# Mutating a nanobody against a SUKH superfamily protein

The surface this nanobody covers on the SUKH superfamily protein of Desmospora activa is a patch of strands and loops with a helix at one edge. It mixes hydrophobic side chains with charged ones and exposed backbone.

Target sequence: MQWENGEKLDDHLIREMERYFGFRLPLDFVNVVKQYDGGRPVQYFFDYDRRKRVMFGELLSFNPNKKFNAVSAYGSLYEDEDIELPKELVPFALDPAGNLYCFDYSQDNIRPSVVFVDHEGSEDVDYICDTFTDLVNKLYLDR

Starting nanobody: QVQLVESGGGLVQPGRSLRLSCAASGYNLSNAMLAWYRQAPGKQRELVASILVSGSKYYADSVKGRFTISRDNGKNTVYLQMNSLKPEDTAVYYCNVPLDDYWGQGTQVTVSS

Predicted structure:
């Protein structure tokens, strides 16, 4: 997968984010964000379940010094006191509408799945796939 | 107090152009994720265009090549340039800051012979 717009990110900043969330980030994800923090894939359509042409937008920044980063997105997930979301979600990417792709550690605190959270509609957690690499392998270009 | 105010809507003939503006007060639009949505009567609100945090732009298939989203940080304003308008573009258009869930009041666009 080719990535655009991202920045290199030092390991110590990634470890700072892991300490904040209380989870180790998946190695396949870390390998990408070290080179392309806040970047986007050149192939950004995918299908899952019955849904077609779903869009990936871009990675959230894992640099704690950026105004908009994974921590700020995490805070936004829980602004509504009536929300019933697992606390073990770590947002890592956006779609073009500002909905979140998250690592879900609720079933396994070492090997998270990938889920989607629609913050405008139902606020349901929708399972996408097992790993970050699985998500990336689903991505395709639209003509 | 954050306020988003859309302007520039109206009644136009098919094939014409309109430029929508959304001015923000109480919130700095620089480096923010920004979006335009629209809602036609009896339909769900749909994303039309967005500027992501990186500055990358997205367009819905129905408007791609005809609409352009842009931002003027000096005026704290986001724009939607709408060219080659079609009757299907008739809707109320809303300015939105997705990551902080701020919405404007909307401006009506009607494309009709």
């Amino acid at each position: 997968m080719q990535w655009e717009n991202g920045e290199k990110l030092d390991d110590h900043l990634i470890r700072e984010m892991e300490r904040y969330f209380g989870f180790r980030l998946p190695l396949d994800f870390v390998n990408v964000v070290k080179q392309y923090d806040g970047g986007r894939p050149v192939q950004y359509f995918f299908d899952y379940d019955r849904r077609k042409r779903v869009m990936f937008g871009e990675l959230l920044s894992f640099n704690p010094n950026k105004k908009f980063n994974a921590v700020s997105a995490y805070g936004s997930l829980y602004e509504d006191e009536d929300i019933e979301l697992p606390k073990e979600l770590v947002p890592f990417a956006l779609d073009p509408a500002g909905n979140l792709y998250c690592f879900d550690y609720s079933q396994d605190n070492i090997r998270p799945s990938v889920v989607f959270v629609d913050h405008e509609g139902s606020e349901d957690v929708d399972y996408i796939c097992d790993t970050f690499t699985d998500l990336v392998n689903k991505l395709y270009l639209d003509r | 107090q954050v306020q988003l105010v859309e302007s520039g809507g109206g009644l136009v003939q098919p094939g014409r152009s309109l430029r929508l503006s959304c001015a923000a007060s109480g919130y700095n639009l620089s480096n923010a994720m920004l979006a335009w949505y629209r809602q036609a009567p009896g339909k769900q609100r749909e994303l039309v265009a967005s500027i992501l945090v990186s500055g990358s732009k997205y367009y819905a298939d129905s408007v791609k090549g005809r609409f352009t989203i842009s931002r003027d940080n000096g005026k704290n304003t986001v724009y939607l340039q709408m060219n080659s308008l079609k009757p299907e573009d008739t809707a109320v258009y809303y300015c939105n800051v997705p990551l902080d869930d701020y919405w404007g009041q909307g401006t009506q666009v009607t494309v009709s012979s």

Every structure and outcome here is a computer prediction, with no binding measured. Residues are numbered sequentially along each chain, not by an antibody scheme. Each mutant is compared with the parent sequence, the best design so far.

## L52Y and S54T

Together, these CDR2 mutations greatly reduce predicted binding. In the parent sequence, Leu52 rests against the target's Gly57, Glu58 and Pro96, while the binder's Ser54 hydrogen-bonds to that glutamate through backbone and side chain. The mutant cannot be placed reliably, and the pair alone does not show which mutation is responsible.

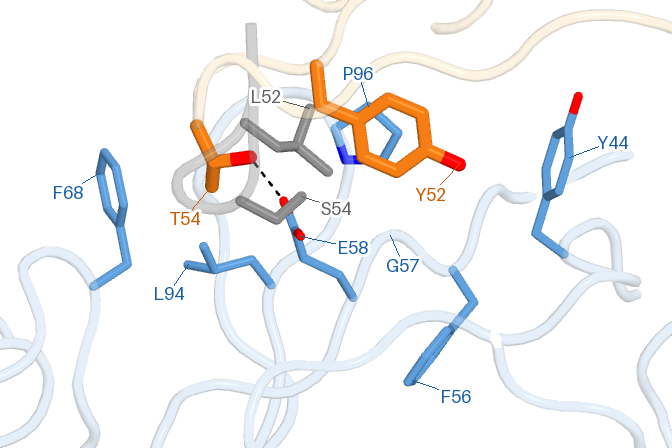
L52Y and S54T, with old side chains in gray, new ones in orange, and target residues including Gly57, Glu58 and Pro96 in blue. The close-ups each come from a single predicted structure, whose polar contacts are dashed; some don't hold up in repeat predictions, and the text doesn't count them.

## L52N

The L52N mutant is predicted to bind far more weakly. Its position on the target becomes uncertain. Asparagine is close to leucine in size but polar, so the spot beside the target's Gly57 and Pro96 probably calls for a hydrophobic side chain.

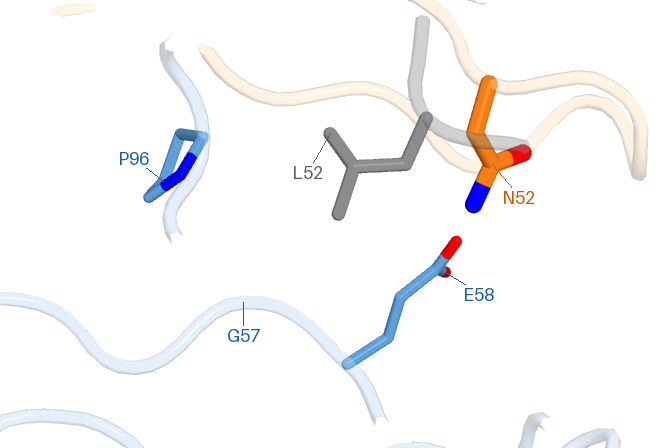
L52N, overlaid on the parent's pose, near target Gly57, Glu58 and Pro96.

## S54T

With S54T alone, predicted affinity decreases. Threonine keeps the side-chain hydrogen bond to the target's Glu58 and touches its Asn5, but the backbone bond to Glu58 disappears. The added methyl group may nudge the loop out of line.

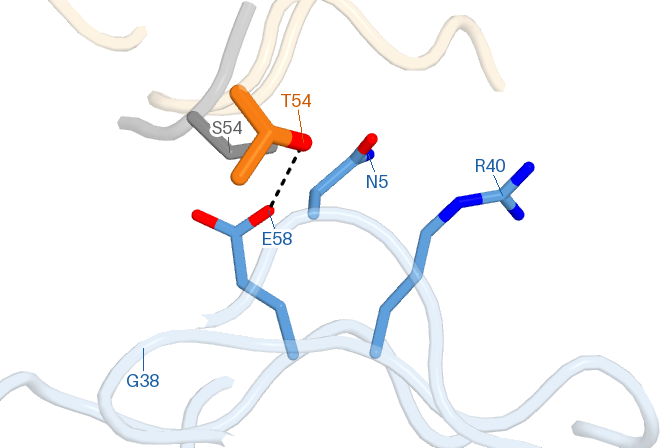
S54T among target Asn5, Gly38, Arg40 and Glu58.

## M33E and L52N

This double mutant is far inferior by the score, and no dependable binding arrangement emerges. In the parent sequence, Met33 of CDR1 covers the target's Pro96, Ala97 and Gly98. Burying a charge there could be costly, but L52N is already very damaging alone, so the glutamate's share is unknown.

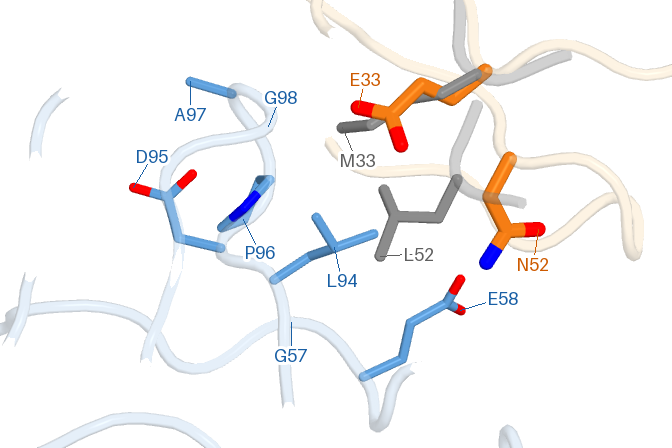
M33E and L52N, overlaid on the parent's pose, with target Gly57, Glu58 and Leu94 through Gly98.

## M33V

The modelled interface deteriorates with M33V. Valine touches the target's Leu94 but gives up methionine's contacts with Pro96, Ala97 and Gly98, suggesting that it lacks the necessary reach. Elsewhere, the binder's Asp100 gains a hydrogen bond to target Ser76 but approaches the like charge of target Glu79.

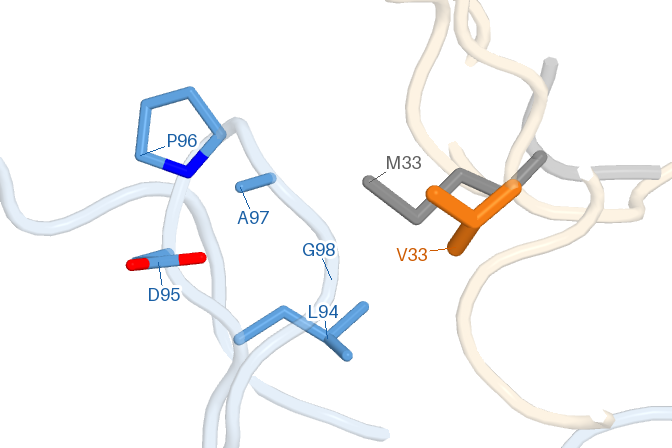
M33V beside the target stretch from Leu94 to Gly98.

## Y58F and L99G

Predicted binding drops sharply when Y58F is combined with L99G. The parent's Tyr58 lies against target Met55 and Pro96, and its Leu99, in CDR3, touches target Phe68 and makes a backbone hydrogen bond to target Ser76. The mutant has no trustworthy placement, and either the lost hydroxyl or the more flexible glycine could contribute.

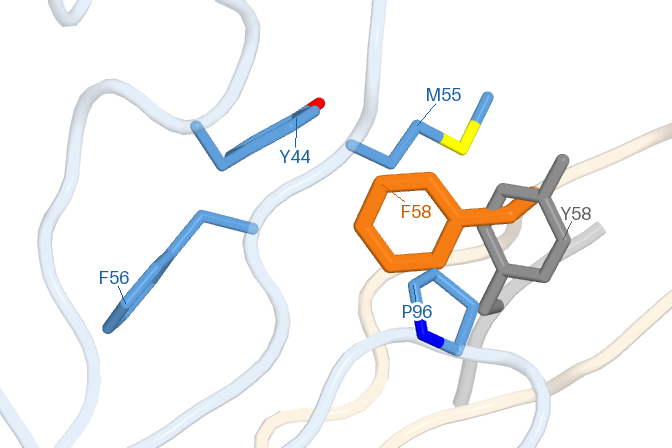
Y58F near target Tyr44, Met55, Phe56 and Pro96.

## V53Y

Predicted binding is improved by V53Y. Like valine, the tyrosine in CDR2 makes a backbone hydrogen bond to the target's Glu58 and contacts its Phe68, but it also reaches target Leu94. The larger ring seems to fill this hydrophobic patch more completely. V53Y joins the parent sequence.

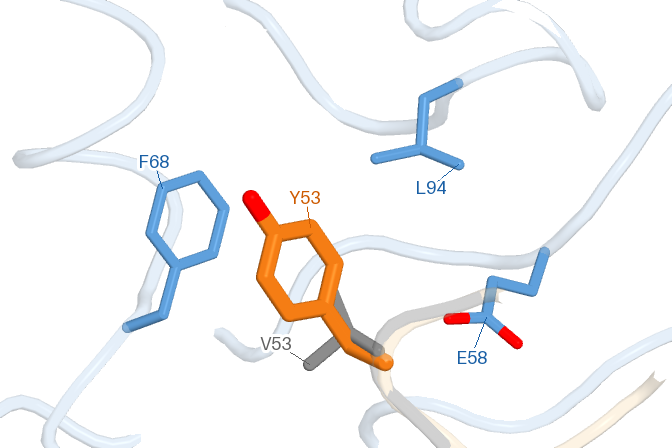
V53Y with target Glu58, Phe68 and Leu94.

## N28S and N31D

With these two CDR1 mutations, predicted affinity increases. Binder position 28 has no lasting target contact before or after, whereas Asp31 settles against the target's Phe68, which asparagine did not steadily touch. The binder's Ala32 also gains contact with that ring, while its Leu99 leaves the ring and forms a backbone hydrogen bond to target Ser76. CDR1 may sit more snugly, though neither mutation is tested alone. Both are carried forward.

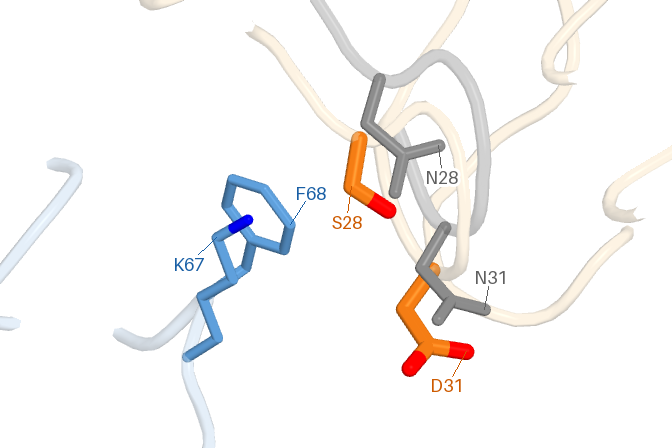
N28S and N31D, shown with target Lys67 and Phe68.

## S54F

S54F makes the design far inferior by the score. Phenylalanine removes the hydroxyl that bonds to the target's Glu58 and adds a bulky ring at a polar site. Either change could explain why the mutant finds no well-defined position.

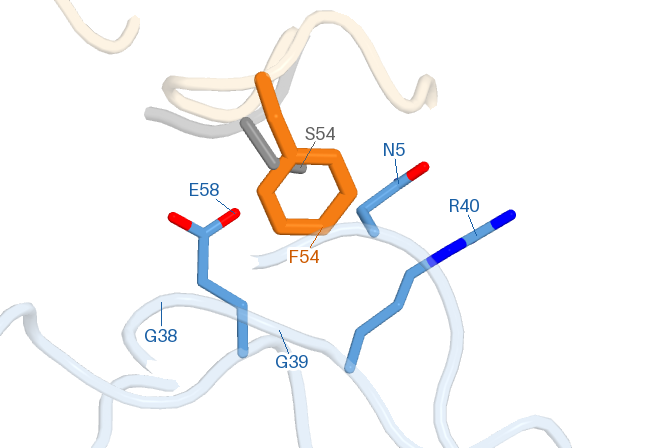
S54F among target Asn5, Gly38, Gly39, Arg40 and Glu58.

## L52N in the current parent

Introduced into the updated sequence, L52N again greatly reduces predicted binding and leaves the complex uncertain. Here the parent's Leu52 contacts target Leu94 as well as Gly57, Glu58 and Pro96, a largely nonpolar setting that likely offers little to an amide.

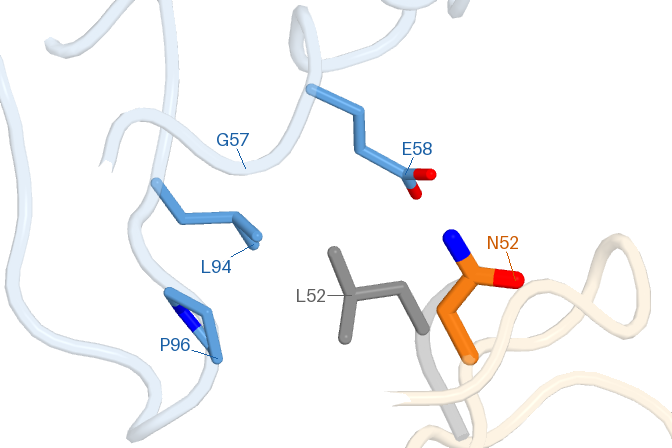
L52N, overlaid on the parent's pose, with target Gly57, Glu58, Leu94 and Pro96.

## Y27L

The Y27L mutant is predicted to bind more weakly. The binder's Tyr27 only grazes the target's Phe68, and leucine makes no steady target contact. The binder's Ala32 also loses its hold on Phe68, so the tyrosine may matter mostly by shaping CDR1.

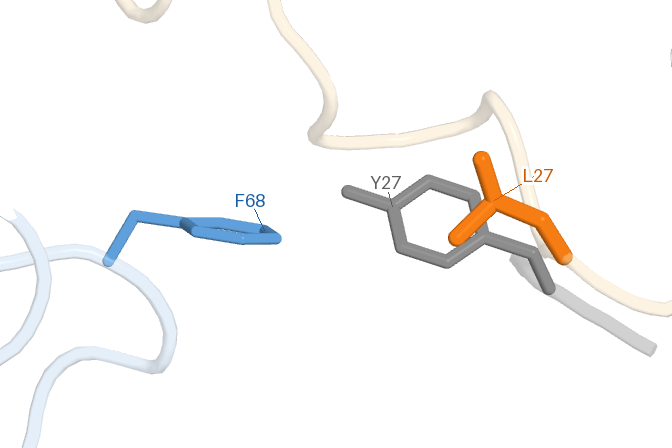
Y27L and target Phe68.

## A32W and Y58T

Predicted affinity decreases steeply with A32W plus Y58T. In this parent, Ala32 touches target Phe68, while Tyr58 lies against the target's Tyr44, Met55 and Pro96 and hydrogen-bonds to its Arg40 and Gly57 backbone. Tryptophan may crowd one site and threonine underfill the other, but without a reliable model of the mutant, both remain guesses.

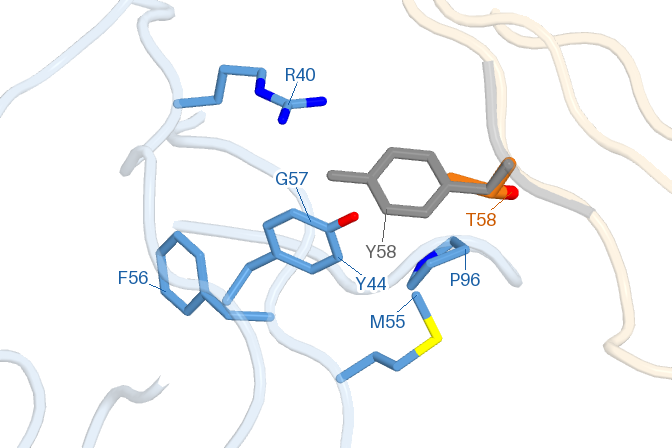
Y58T, overlaid on the parent's pose, with target residues including Arg40, Tyr44, Met55 and Pro96.

## Y53T

The modelled interface deteriorates markedly with Y53T. Threonine adds a side-chain hydrogen bond to the target's Glu58 and still touches Phe68, but loses tyrosine's contacts with target Leu60 and Leu94. The binder's Asp31 also parts from Phe68. The new bond apparently cannot make up for the lost hydrophobic coverage.

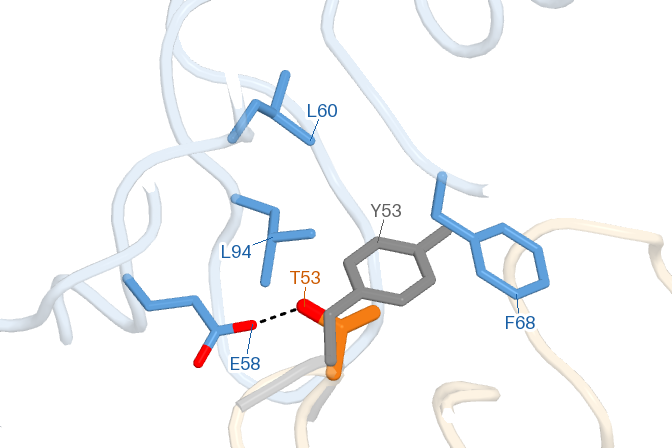
Y53T with target Glu58, Leu60, Phe68 and Leu94.

## S54T in the current parent

This time S54T reduces predicted binding by a large margin. Threonine again bonds to the target's Glu58 through its side chain but not its backbone. The losses also spread: binder Tyr53 loses its backbone bond to Glu58, binder Ser56 its bond to target Asn5, and binder Asp31 its contact with target Phe68. Even a little extra bulk seems to unseat the loop.

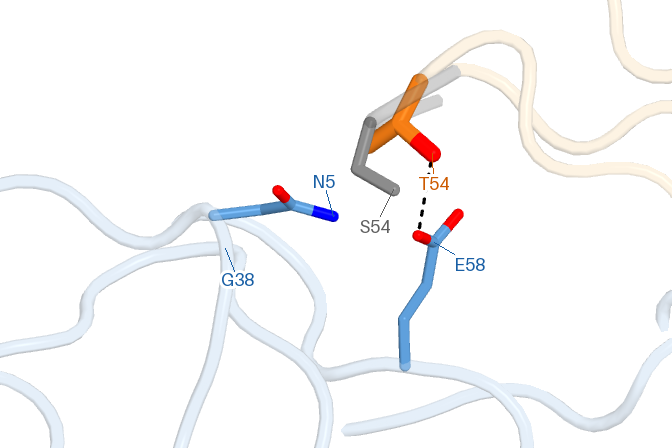
S54T near target Asn5, Gly38 and Glu58.

## D100P

The D100P mutant is predicted to bind more tightly. Aspartate only brushes the target's Phe68, whereas proline rests against Glu79 on the target helix. Nearby in CDR3, Pro98 gains contact with target Ala97 and His119, and the binder's Asp101 hydrogen-bonds to that histidine. Some interactions go, including the bonds from binder Tyr58 to target Gly57 and from binder Leu99 to target Ser76. Proline may stiffen the loop usefully while removing a negative charge near an acidic surface. The mutation is kept.

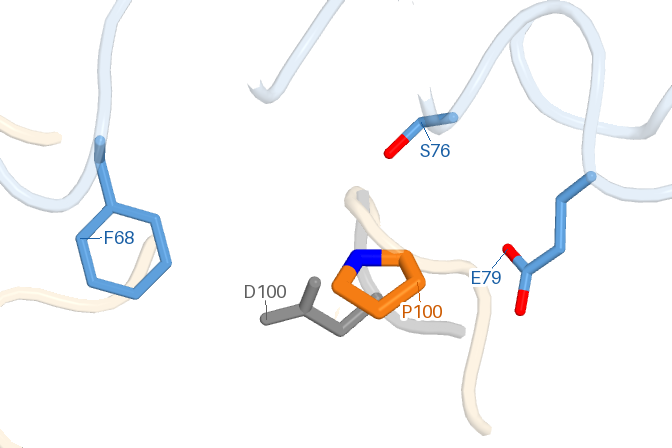
D100P with target Phe68, Ser76 and Glu79.

## S54Y

Predicted affinity falls substantially with S54Y. Tyrosine keeps the backbone bond to the target's Glu58, touches its Gly38, Leu60 and Ser61, and hydrogen-bonds to the target backbone at Ser61 and Phe68. However, serine's side-chain bond to Glu58 is gone, the binder's Met33 and Leu52 leave target Leu94, and its Ala32 leaves Phe68. The ring may gain its own contacts by prying the rest of the interface away.

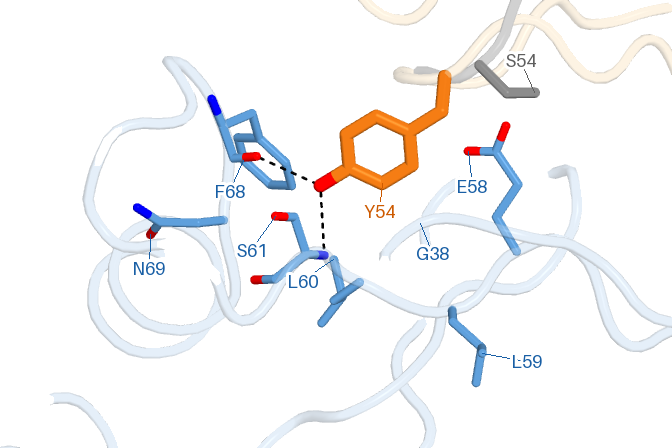
S54Y among target residues including Gly38, Glu58, Leu60, Ser61 and Phe68.

## S50F and Y53Q

The combination of S50F and Y53Q is far inferior by the score, with no convincing placement on the target. Phenylalanine cannot make the hydrogen bond from binder Ser50 to the target's Pro96 backbone, and glutamine puts a polar group where tyrosine meets target Leu60, Phe68 and Leu94. Their effects cannot be separated.

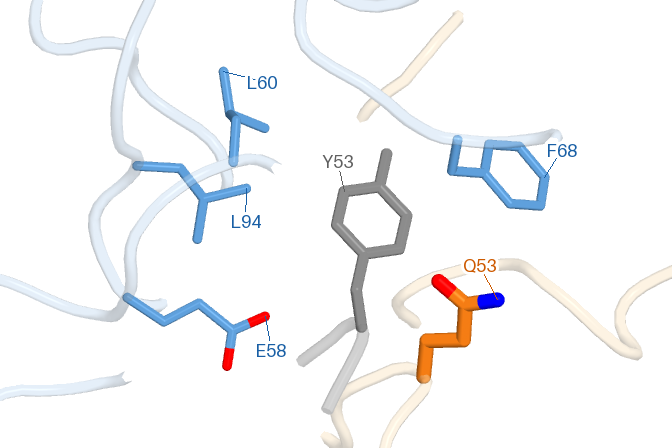
Y53Q, overlaid on the parent's pose, with target Glu58, Leu60, Phe68 and Leu94.

## The final design and what the target wants

The best design carries N28S, N31D, V53Y and D100P. Its interface is modelled with confidence, and its predicted binding is greatly improved over the start.

Final sequence: QVQLVESGGGLVQPGRSLRLSCAASGYSLSDAMLAWYRQAPGKQRELVASILYSGSKYYADSVKGRFTISRDNGKNTVYLQMNSLKPEDTAVYYCNVPLPDYWGQGTQVTVSS

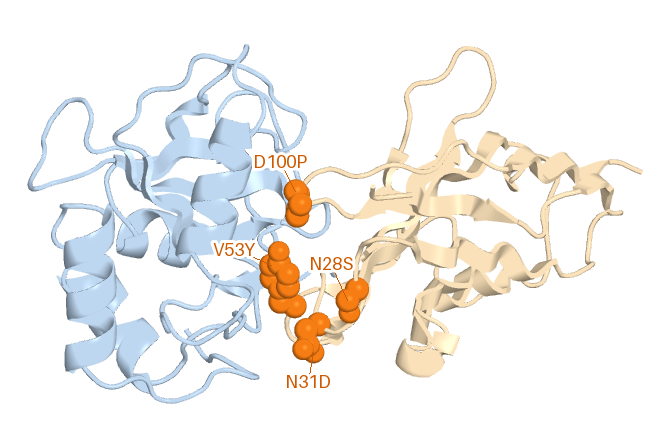
The final complex, with the target in pale blue, the binder in pale orange and the mutated side chains as orange spheres.

The predictions favor hydrophobic coverage of the target's Leu60, Phe68 and the stretch from Leu94 to Gly98. On the binder, that means a long, flexible methionine at 33, leucine at 52 and an aromatic tyrosine at 53. Beside them, a small serine at 54 holds the target's Glu58 through backbone and side chain, and proline is preferred to aspartate at binder position 100, against the helix. The binder's Tyr27 is worth keeping despite its marginal contact. Support for its Ser28, Asp31, Ala32, Ser50, Tyr58 and Leu99 is less direct, since these come only from paired mutations.

The predictions disfavor asparagine at 52, short side chains at 33 and 53, and every larger residue tried at 54. On this surface, a new hydrogen bond is unlikely to help if it costs the binder its fit against the hydrophobic patch.